# A minibinder against a gamma-butyrobetaine hydroxylase-like domain

The target is a gamma-butyrobetaine hydroxylase-like N-terminal domain-containing protein from Pseudomonadota.

Target sequence: MQNPVPEEIRLRPDRAVLALVYGGQTRELPAEYLRVYSPSAQVRGHAPGQEVLQTGKLGVLINDLEPVGHYALKIVFSDGHDSGLYDWDYLYKLAHGYDTMWRDYLARLQVAGASRTPSAADAPAPKKKGGHGCGGGGCGGH

Starting binder sequence: MSVVERALREAERWMGLRPGLRLIRYEVEEERADGYLFLTFKLFYTDDPDEYFVVYFRIGADLKPRLEEFRR

Computed backbone of the complex, before any changes:
């Protein structure tokens, strides 16, 4: 089954939302949503069941949009990801499935114990172990 | 090739998402703001002056037209 090509494609000036118009109705797709559902093999994996949960993508923006032939839109993201080709059928599904797909994504993050926030959770091994300077040599370096 | 000519070629790629239409003529408006060049193309594909696509680009120092809007 083939879905329509959008009537309009608009990138908001803040580059955080792609607006697509279908049948006179505007569907707004956050850049983060597009990013975490990228159809790239880096996200979908190379075989069924190898999908890679995308984490830490809060704040990702769309740097560029490029048409690919007559069948797809290439989206270049601010984190450097540019390997997803969004065919028109997939874009339609993303535009019309946002509530369900976003809820599912958030649930998968919760199950994985992961976050949308770029990984401040990697908070470094702080130098406050005992509050020492390196006068004693054995700085916590490895 | 001028930046407008490169941008026109890019605008035609966007119009090409609608196969079977051919460019008859175009109009372009230029505006400069905040270190960017903005180009607004009207791409006409019939003799009707009310039937055209709009392609709106922002062009920075790399001279690459970056899409802001594509619509009828």
């Amino acid at each position: 089954m083939q879905n329509p090509v959008p009537e309009e494609i608009r990138l908001r000036p803040d580059r955080a939302v792609l607006a697509l118009v279908y049948g006179g109705q505007t569907r707004e797709l956050p850049a983060e949503y597009l990013r975490v559902y990228s159809p790239s093999a880096q996200v979908r994996g190379h075989a069924p069941g190898q999908e890679v949960l995308q984490t830490g993508k809060l704040g990702v923006l769309i740097n560029d949009l490029e048409p690919v032939g007559h069948y797809a839109l290439k989206i270049v993201f601010s984190d450097g990801h540019d390997s997803g080709l969004y065919d028109w059928d997939y874009l339609y599904k993303l535009a019309h499935g946002y509530d369900t797909m976003w809820r599912d994504y958030l649930a998968r993050l919760q199950v994985a114990g992961a976050s949308r926030t770029p990984s401040a959770a990697d908070a470094p091994a702080p130098k406050k172990k005992g509050g020492h300077g390196c006068g004693g040599g054995g700085c916590g370096g490895h | 090739m001028s930046v407008v000519e490169r941008a026109l070629r890019e605008a035609e790629r966007w119009m090409g998402l609608r196969p079977g239409l051919r460019l008859i003529r175009y109009e372009v408006e230029e505006e400069r703001a905040d270190g960017y060049l903005f180009l607004t193309f009207k791409l006409f594909y019939t003799d009707d002056p009310d039937e055209y696509f709009v392609v709106y680009f922002r062009i920075g120092a790399d001279l690459k037209p970056r899409l802001e809007e594509f619509r009828r």

All structures and binding outcomes here are computational predictions, and none has been measured.

## Helix 1 and the strand pairing

After R13M, the binder is predicted to hold the target more loosely than the starting design does. R13, in the binder's first helix, lies against target P67 and donates a hydrogen bond to its backbone. Methionine keeps the packing but has no side-chain donor, so the missing bond is the likely cost. R13 stays.

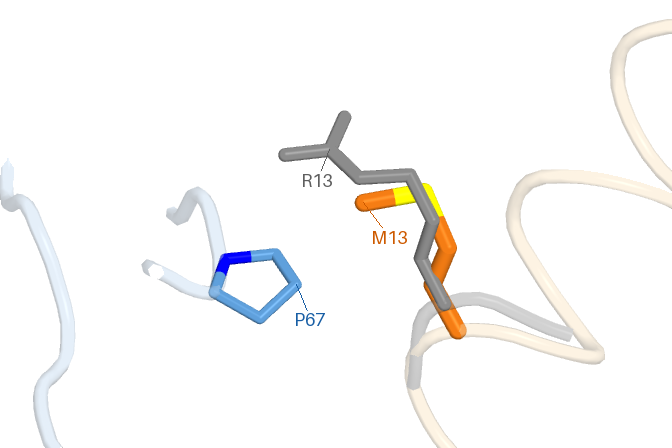
R13M beside target P67, with the old side chain in gray, the new one in orange and target residues in blue. Throughout, dashed lines are the polar contacts of just the one model drawn; some don't hold up in repeat predictions, and the text doesn't count them.

The mutant carrying R58E+E68D shows a loss of predicted affinity and is dropped. On binder strand 3, R58E removes a positive charge near target R15, although the glutamate hardly reaches that residue. On strand 4, D68 keeps both the backbone hydrogen bond to target L11 and the salt bridge to R15. Nearby, however, binder R66 loses its salt bridge to target D64. That may explain the result, but neither change can be blamed individually.

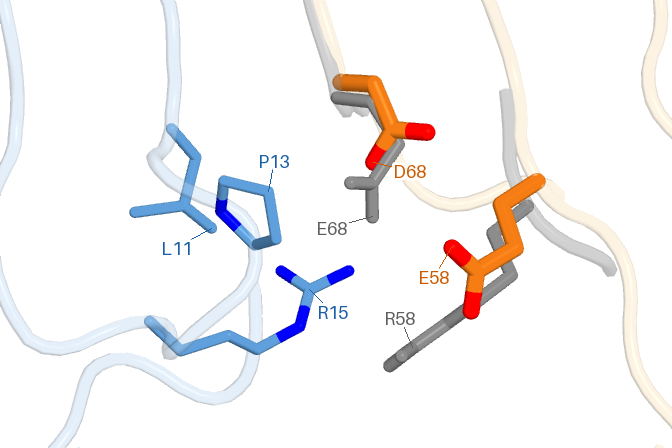
R58E+E68D with target L11, P13 and R15.

With G16S+L17E, predicted binding falls sharply. In helix 1 of the starting design, the G16 backbone hydrogen-bonds to target H70, and L17 rests against target P67 and W88. The mutant cannot be placed reliably on the target. A charge in this nonpolar patch is a plausible cause, though replacing the small, flexible glycine could also matter. Neither change is kept.

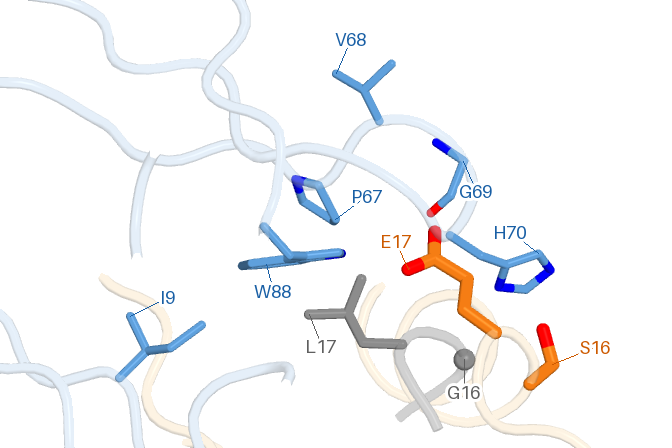
G16S+L17E laid onto the earlier design's pose, near target P67, H70 and W88.

Relative to the starting design, L17W seems to disfavor complex formation in the model. Tryptophan still meets target W88 and reaches V5 and H70, but gives up P67. Binder R18 loses its hydrogen bond to the backbone of target P6, while binder R72 gains a backbone bond to target E7. The larger ring apparently shifts the fit, suggesting that shape matters here as well as hydrophobicity. Leucine stays.

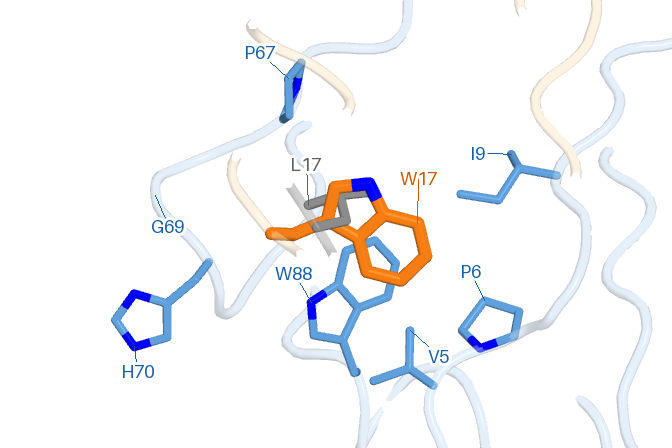
L17W among target V5, P67, H70 and W88.

R71F appears to compromise predicted binding severely and is set aside. R71, at the end of binder strand 4, lies along target E8, and the mutant has no dependable bound model. A flexible, positive side chain may suit this acidic neighbor better than a phenyl ring, but that contact alone hardly explains so large a loss.

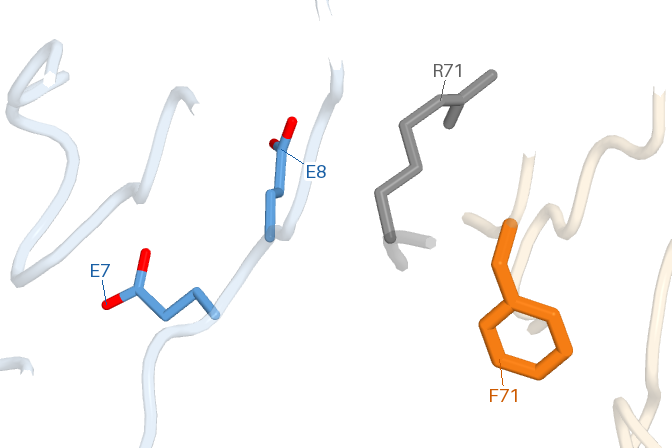
R71F laid onto the earlier design's pose, beside target E7 and E8.

## Around target D64, E66 and P67

After E10R+R18Y, the binder is expected to grip the target more tightly than the starting design does. In helix 1, E10 only grazes target P67, whereas the new arginine forms salt bridges with target D64 and E66. In the loop after the helix, R18 hydrogen-bonds to the backbone of target P6 and E7, while tyrosine only brushes these residues and V5. Matching the acidic patch with a positive charge looks the likelier source of the gain, though the changes are not tested separately. Both are carried forward in the best design so far.

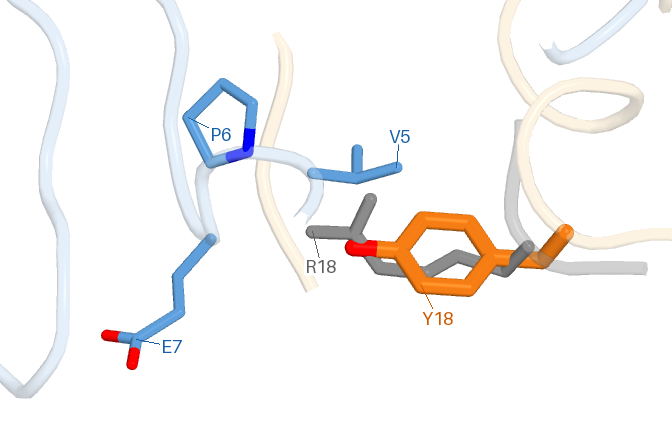
R18Y beside target V5, P6 and E7.

Compared with the best design so far, the R13I mutant shows essentially no change in predicted affinity. Binder R13 now makes only glancing contact with target P67. Isoleucine packs against that proline, while binder W14 loses contact with target E66. Unlike methionine earlier, isoleucine replaces an arginine that has no hydrogen bond to lose, which may be why it is tolerated. R13 is retained.

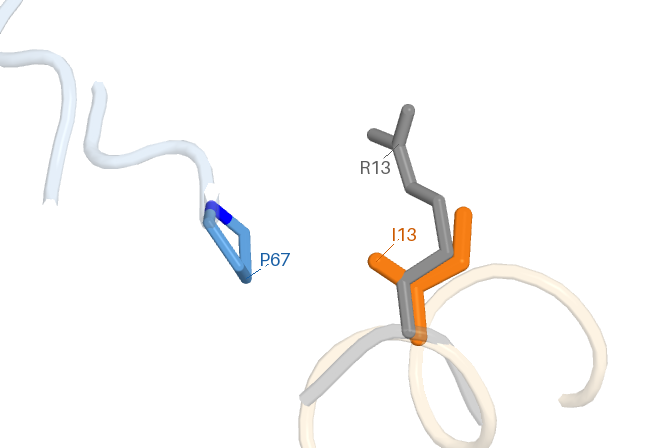
R13I beside target P67.

R66Y leaves predicted binding flat. On binder strand 4, arginine forms a salt bridge with target D64 and a hydrogen bond to the backbone of target N63. Tyrosine trades both for packing against D64. The exchange seems roughly even, and the design keeps R66.

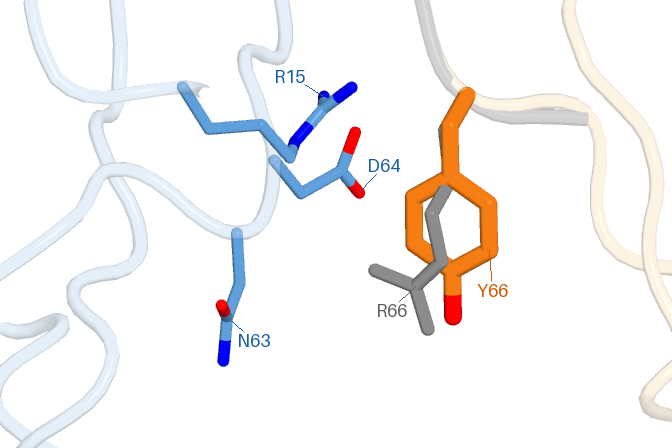
R66Y with target R15, N63 and D64.

## The surface around target R15

Relative to the best design so far, R13A+R58W is predicted to disfavor the complex and is not kept. Alanine, like the arginine before it, scarcely meets target P67. At binder position 58, tryptophan removes the like-charge pairing with target R15 but also most of the packing against it. Binder E68 loses its salt bridge to R15, and binder W14 exchanges target E66 for I9. A poorer fit around R15 may be responsible, though the alanine could contribute.

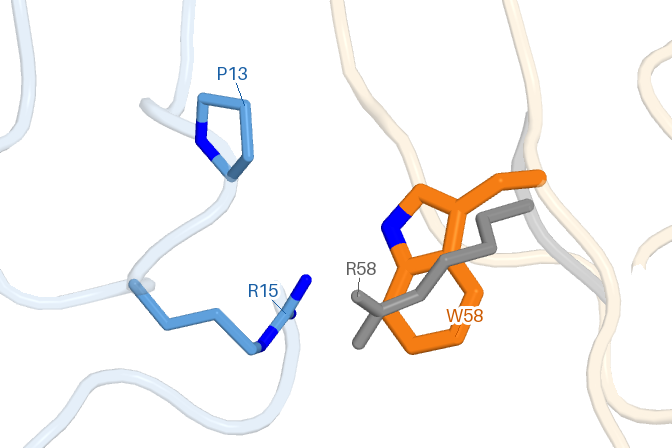
R58W near target P13 and R15.

R10Q+R58L appears to damage modelled binding badly, leaving no trustworthy pose. Glutamine lacks the charge with which binder R10 pairs with target D64 and E66, and leucine replaces the arginine lying against target R15. Losing the salt bridges is a reasonable explanation, but the two effects cannot be separated. Both arginines stay.

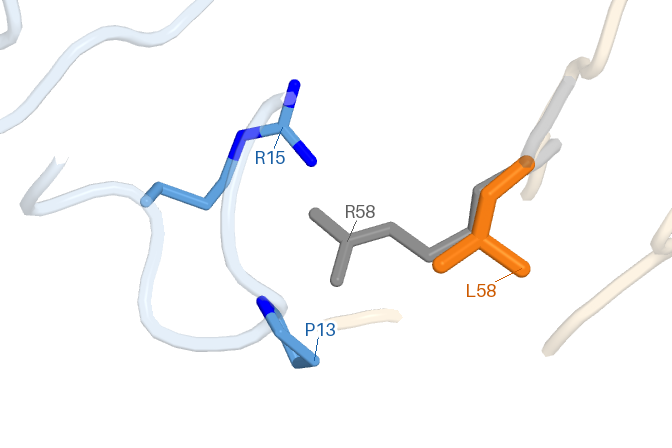
R58L laid onto the earlier design's pose, near target P13 and R15.

After E68Y, the binder is predicted to hold on more tightly than the best design so far. The backbone hydrogen bond from strand 4 to target L11 survives. The side chain gives up its salt bridge to target R15 and instead lies across target L11, R12, P13 and R15. Binder L67 also gains contact with target L65, while binder R66 loses its bond to target N63. Broad aromatic packing seems worth more here than a charge pair, which must compete with water. Y68 is carried forward.

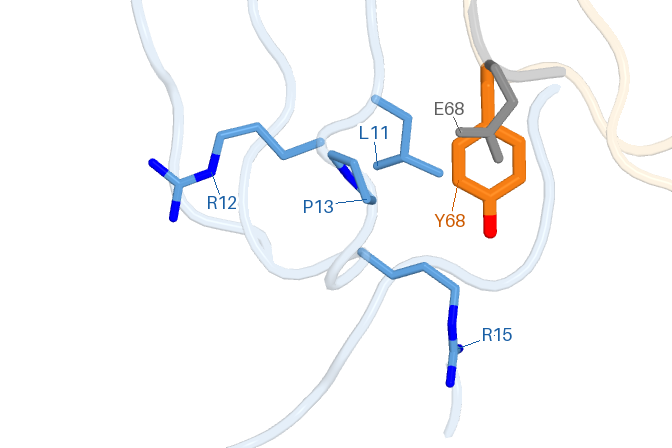
E68Y with target L11, R12, P13 and R15.

## The nonpolar face of helix 1

The binder carrying W14L shows a large loss of computed affinity. Tryptophan, in helix 1, spans target L65, E66, P67 and L73, and with leucine no convincing complex emerges. Leucine is hydrophobic too, but probably too small to cover that surface. W14 stays.

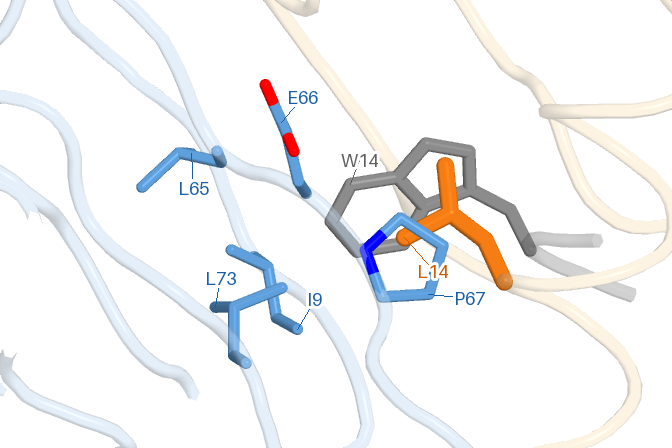
W14L with target I9, L65, E66, P67 and L73.

With W14Y+L67F, predicted binding is far below that of the best design so far. Y14 hydrogen-bonds to the backbone of target L65 but packs only against P67. On strand 4, F67 touches target I9 and L65 and makes backbone hydrogen bonds to target R15 and D64. Meanwhile, binder L17 loses target H70, and binder R66 loses its salt bridge to D64. The new contacts apparently cannot offset these losses and the narrower coverage at position 14. Both changes are discarded.

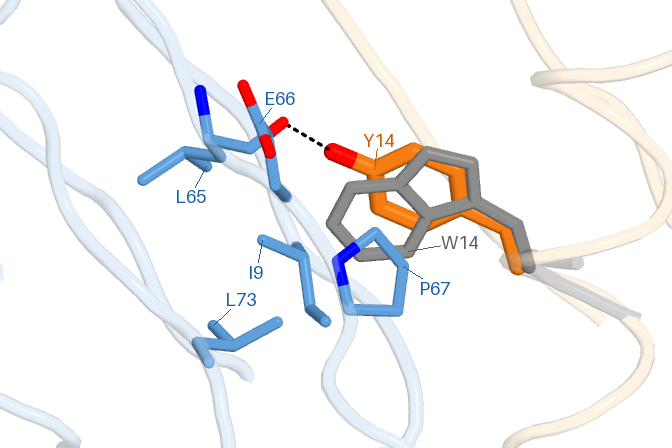
W14Y with target I9, L65, E66, P67 and L73.

L17W+Y68I seems to disfavor the modelled complex strongly and is also dropped. W17 keeps target W88 but exchanges P67 and H70 for V5 and I9. I68 preserves the backbone bond to target L11 with none of the tyrosine's packing, and binder F70 no longer packs against target I9. L17W alone is unfavorable in the starting design, and Y68 alone brings a gain over glutamate, so both changes probably contribute.

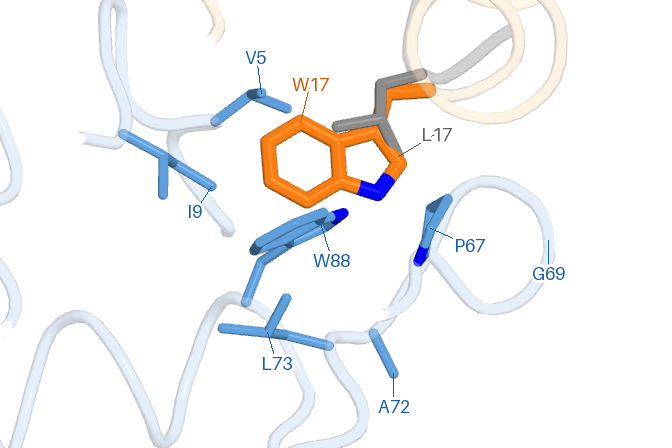
L17W among target V5, I9, P67 and W88.

## Acidic residues on the target's strands

R10K appears neutral for predicted binding. In the best design so far, binder R10 forms a salt bridge with target D64 and a hydrogen bond to the backbone of target L65. Lysine keeps only the salt bridge, which suggests that positive charge is the main requirement here. The design retains arginine.

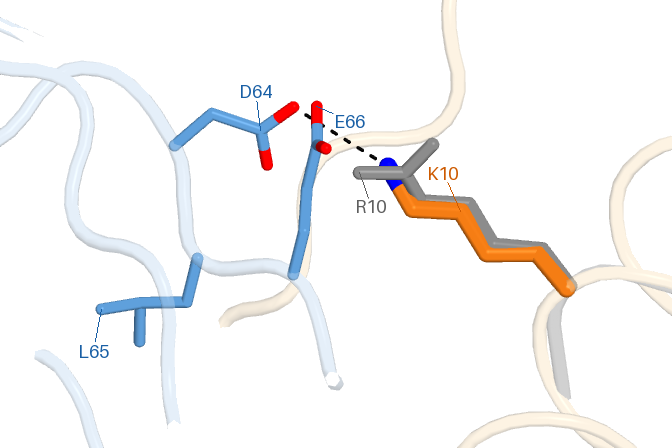
R10K beside target D64, L65 and E66.

After E69Y, the binder is expected to hold the target more tightly than the best design so far. On binder strand 4, E69 places a negative charge close to target E8. Tyrosine hydrogen-bonds to that glutamate and packs against both it and target R10. Replacing a likely repulsion with favorable contacts seems to outweigh the lost contact between binder L67 and target L65. Y69 is carried forward.

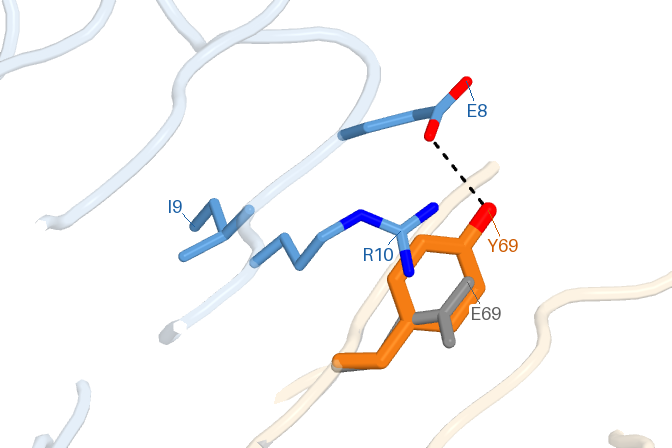
E69Y with target E8, I9 and R10.

## Around target L73 and W88

Compared with the best design so far, the W14F mutant shows a steep loss of predicted affinity. Tryptophan here touches target I9, L65, E66, P67 and L73, while phenylalanine reaches only P67 and L73. Its neighbors rearrange: binder G16 and L17 gain backbone hydrogen bonds to target H70 and W88, respectively, and L17 meets target L73. Binder P19 loses target H70, binder Y68 stops packing against target L11, and the charge of binder R58 is no longer close to target R15. An aromatic ring alone seems insufficient without tryptophan's breadth, so W14 stays.

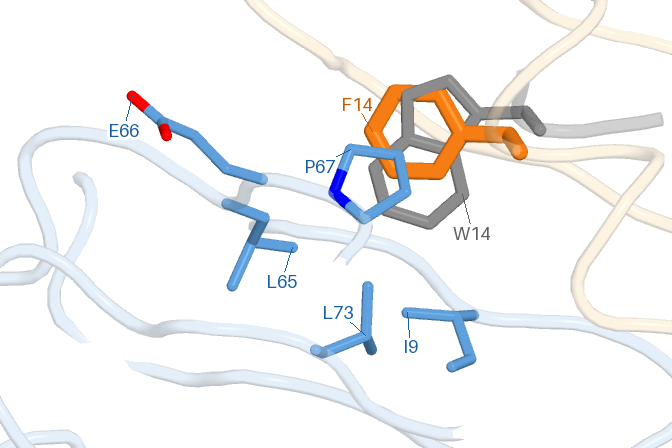
W14F with target I9, L65, E66, P67 and L73.

With L17D+Y18F, predicted binding drops far below that of the best design so far, and no reliable pose is found. Binder L17 sits against target V5, H70 and W88, where aspartate would probably pay heavily for shedding water. Binder Y18 touches target V5 and hydrogen-bonds to the backbone of target P6, and phenylalanine lacks its hydroxyl. The result echoes the mutant containing L17E, although neither acidic residue is tested alone. Both changes are rejected.

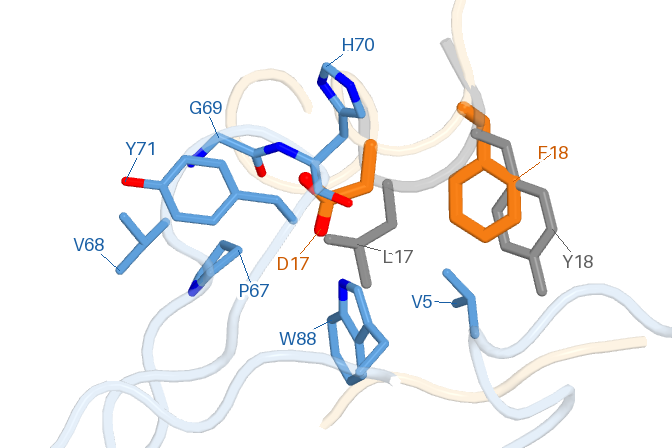
L17D+Y18F laid onto the earlier design's pose, near target V5, P67, H70 and W88.

## The whole interface

The best design overall carries E10R+R18Y+E68Y+E69Y. It is predicted to bind far better than the starting design, and its interface is modelled with confidence.

Final binder sequence: MSVVERALRRAERWMGLYPGLRLIRYEVEEERADGYLFLTFKLFYTDDPDEYFVVYFRIGADLKPRLYYFRR

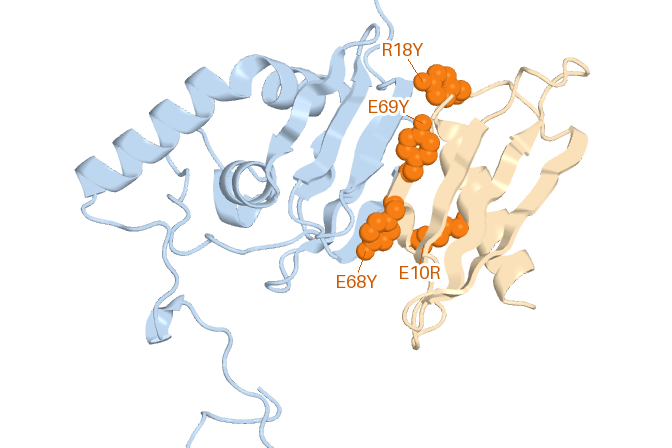
The final complex, with the target in pale blue, the binder in pale orange and the side chains that differ from the start as orange spheres.

The predictions favor a binder that pairs a strand with the target's strand and lays a helix over the neighboring nonpolar surface. On strand 4, the backbones of binder positions 68 and 70 bond to target L11 and I9. Tyrosine is preferred to glutamate at both 68 and 69, with one ring covering target L11, P13 and R15 and the other engaging target E8 and R10. On helix 1, the models favor tryptophan at 14, leucine at 17 against target W88, and a positive side chain at 10, either arginine or lysine, facing the acidic patch at target D64 and E66. Y18 fits the final design, but its own contribution is unknown. Positions 13 and 66 allow some latitude, tolerating isoleucine and tyrosine, respectively, although methionine at 13 is unfavorable in the starting design.

The predictions argue against smaller side chains at binder position 14, tryptophan at 17 and phenylalanine at 71. With less certainty, because the evidence comes from paired changes, they also discourage an acidic residue at 17, a neutral one at 10 and isoleucine at 68. They offer no support for replacing binder R58: despite its like charge beside target R15, every paired mutant that removes it is predicted to bind less well.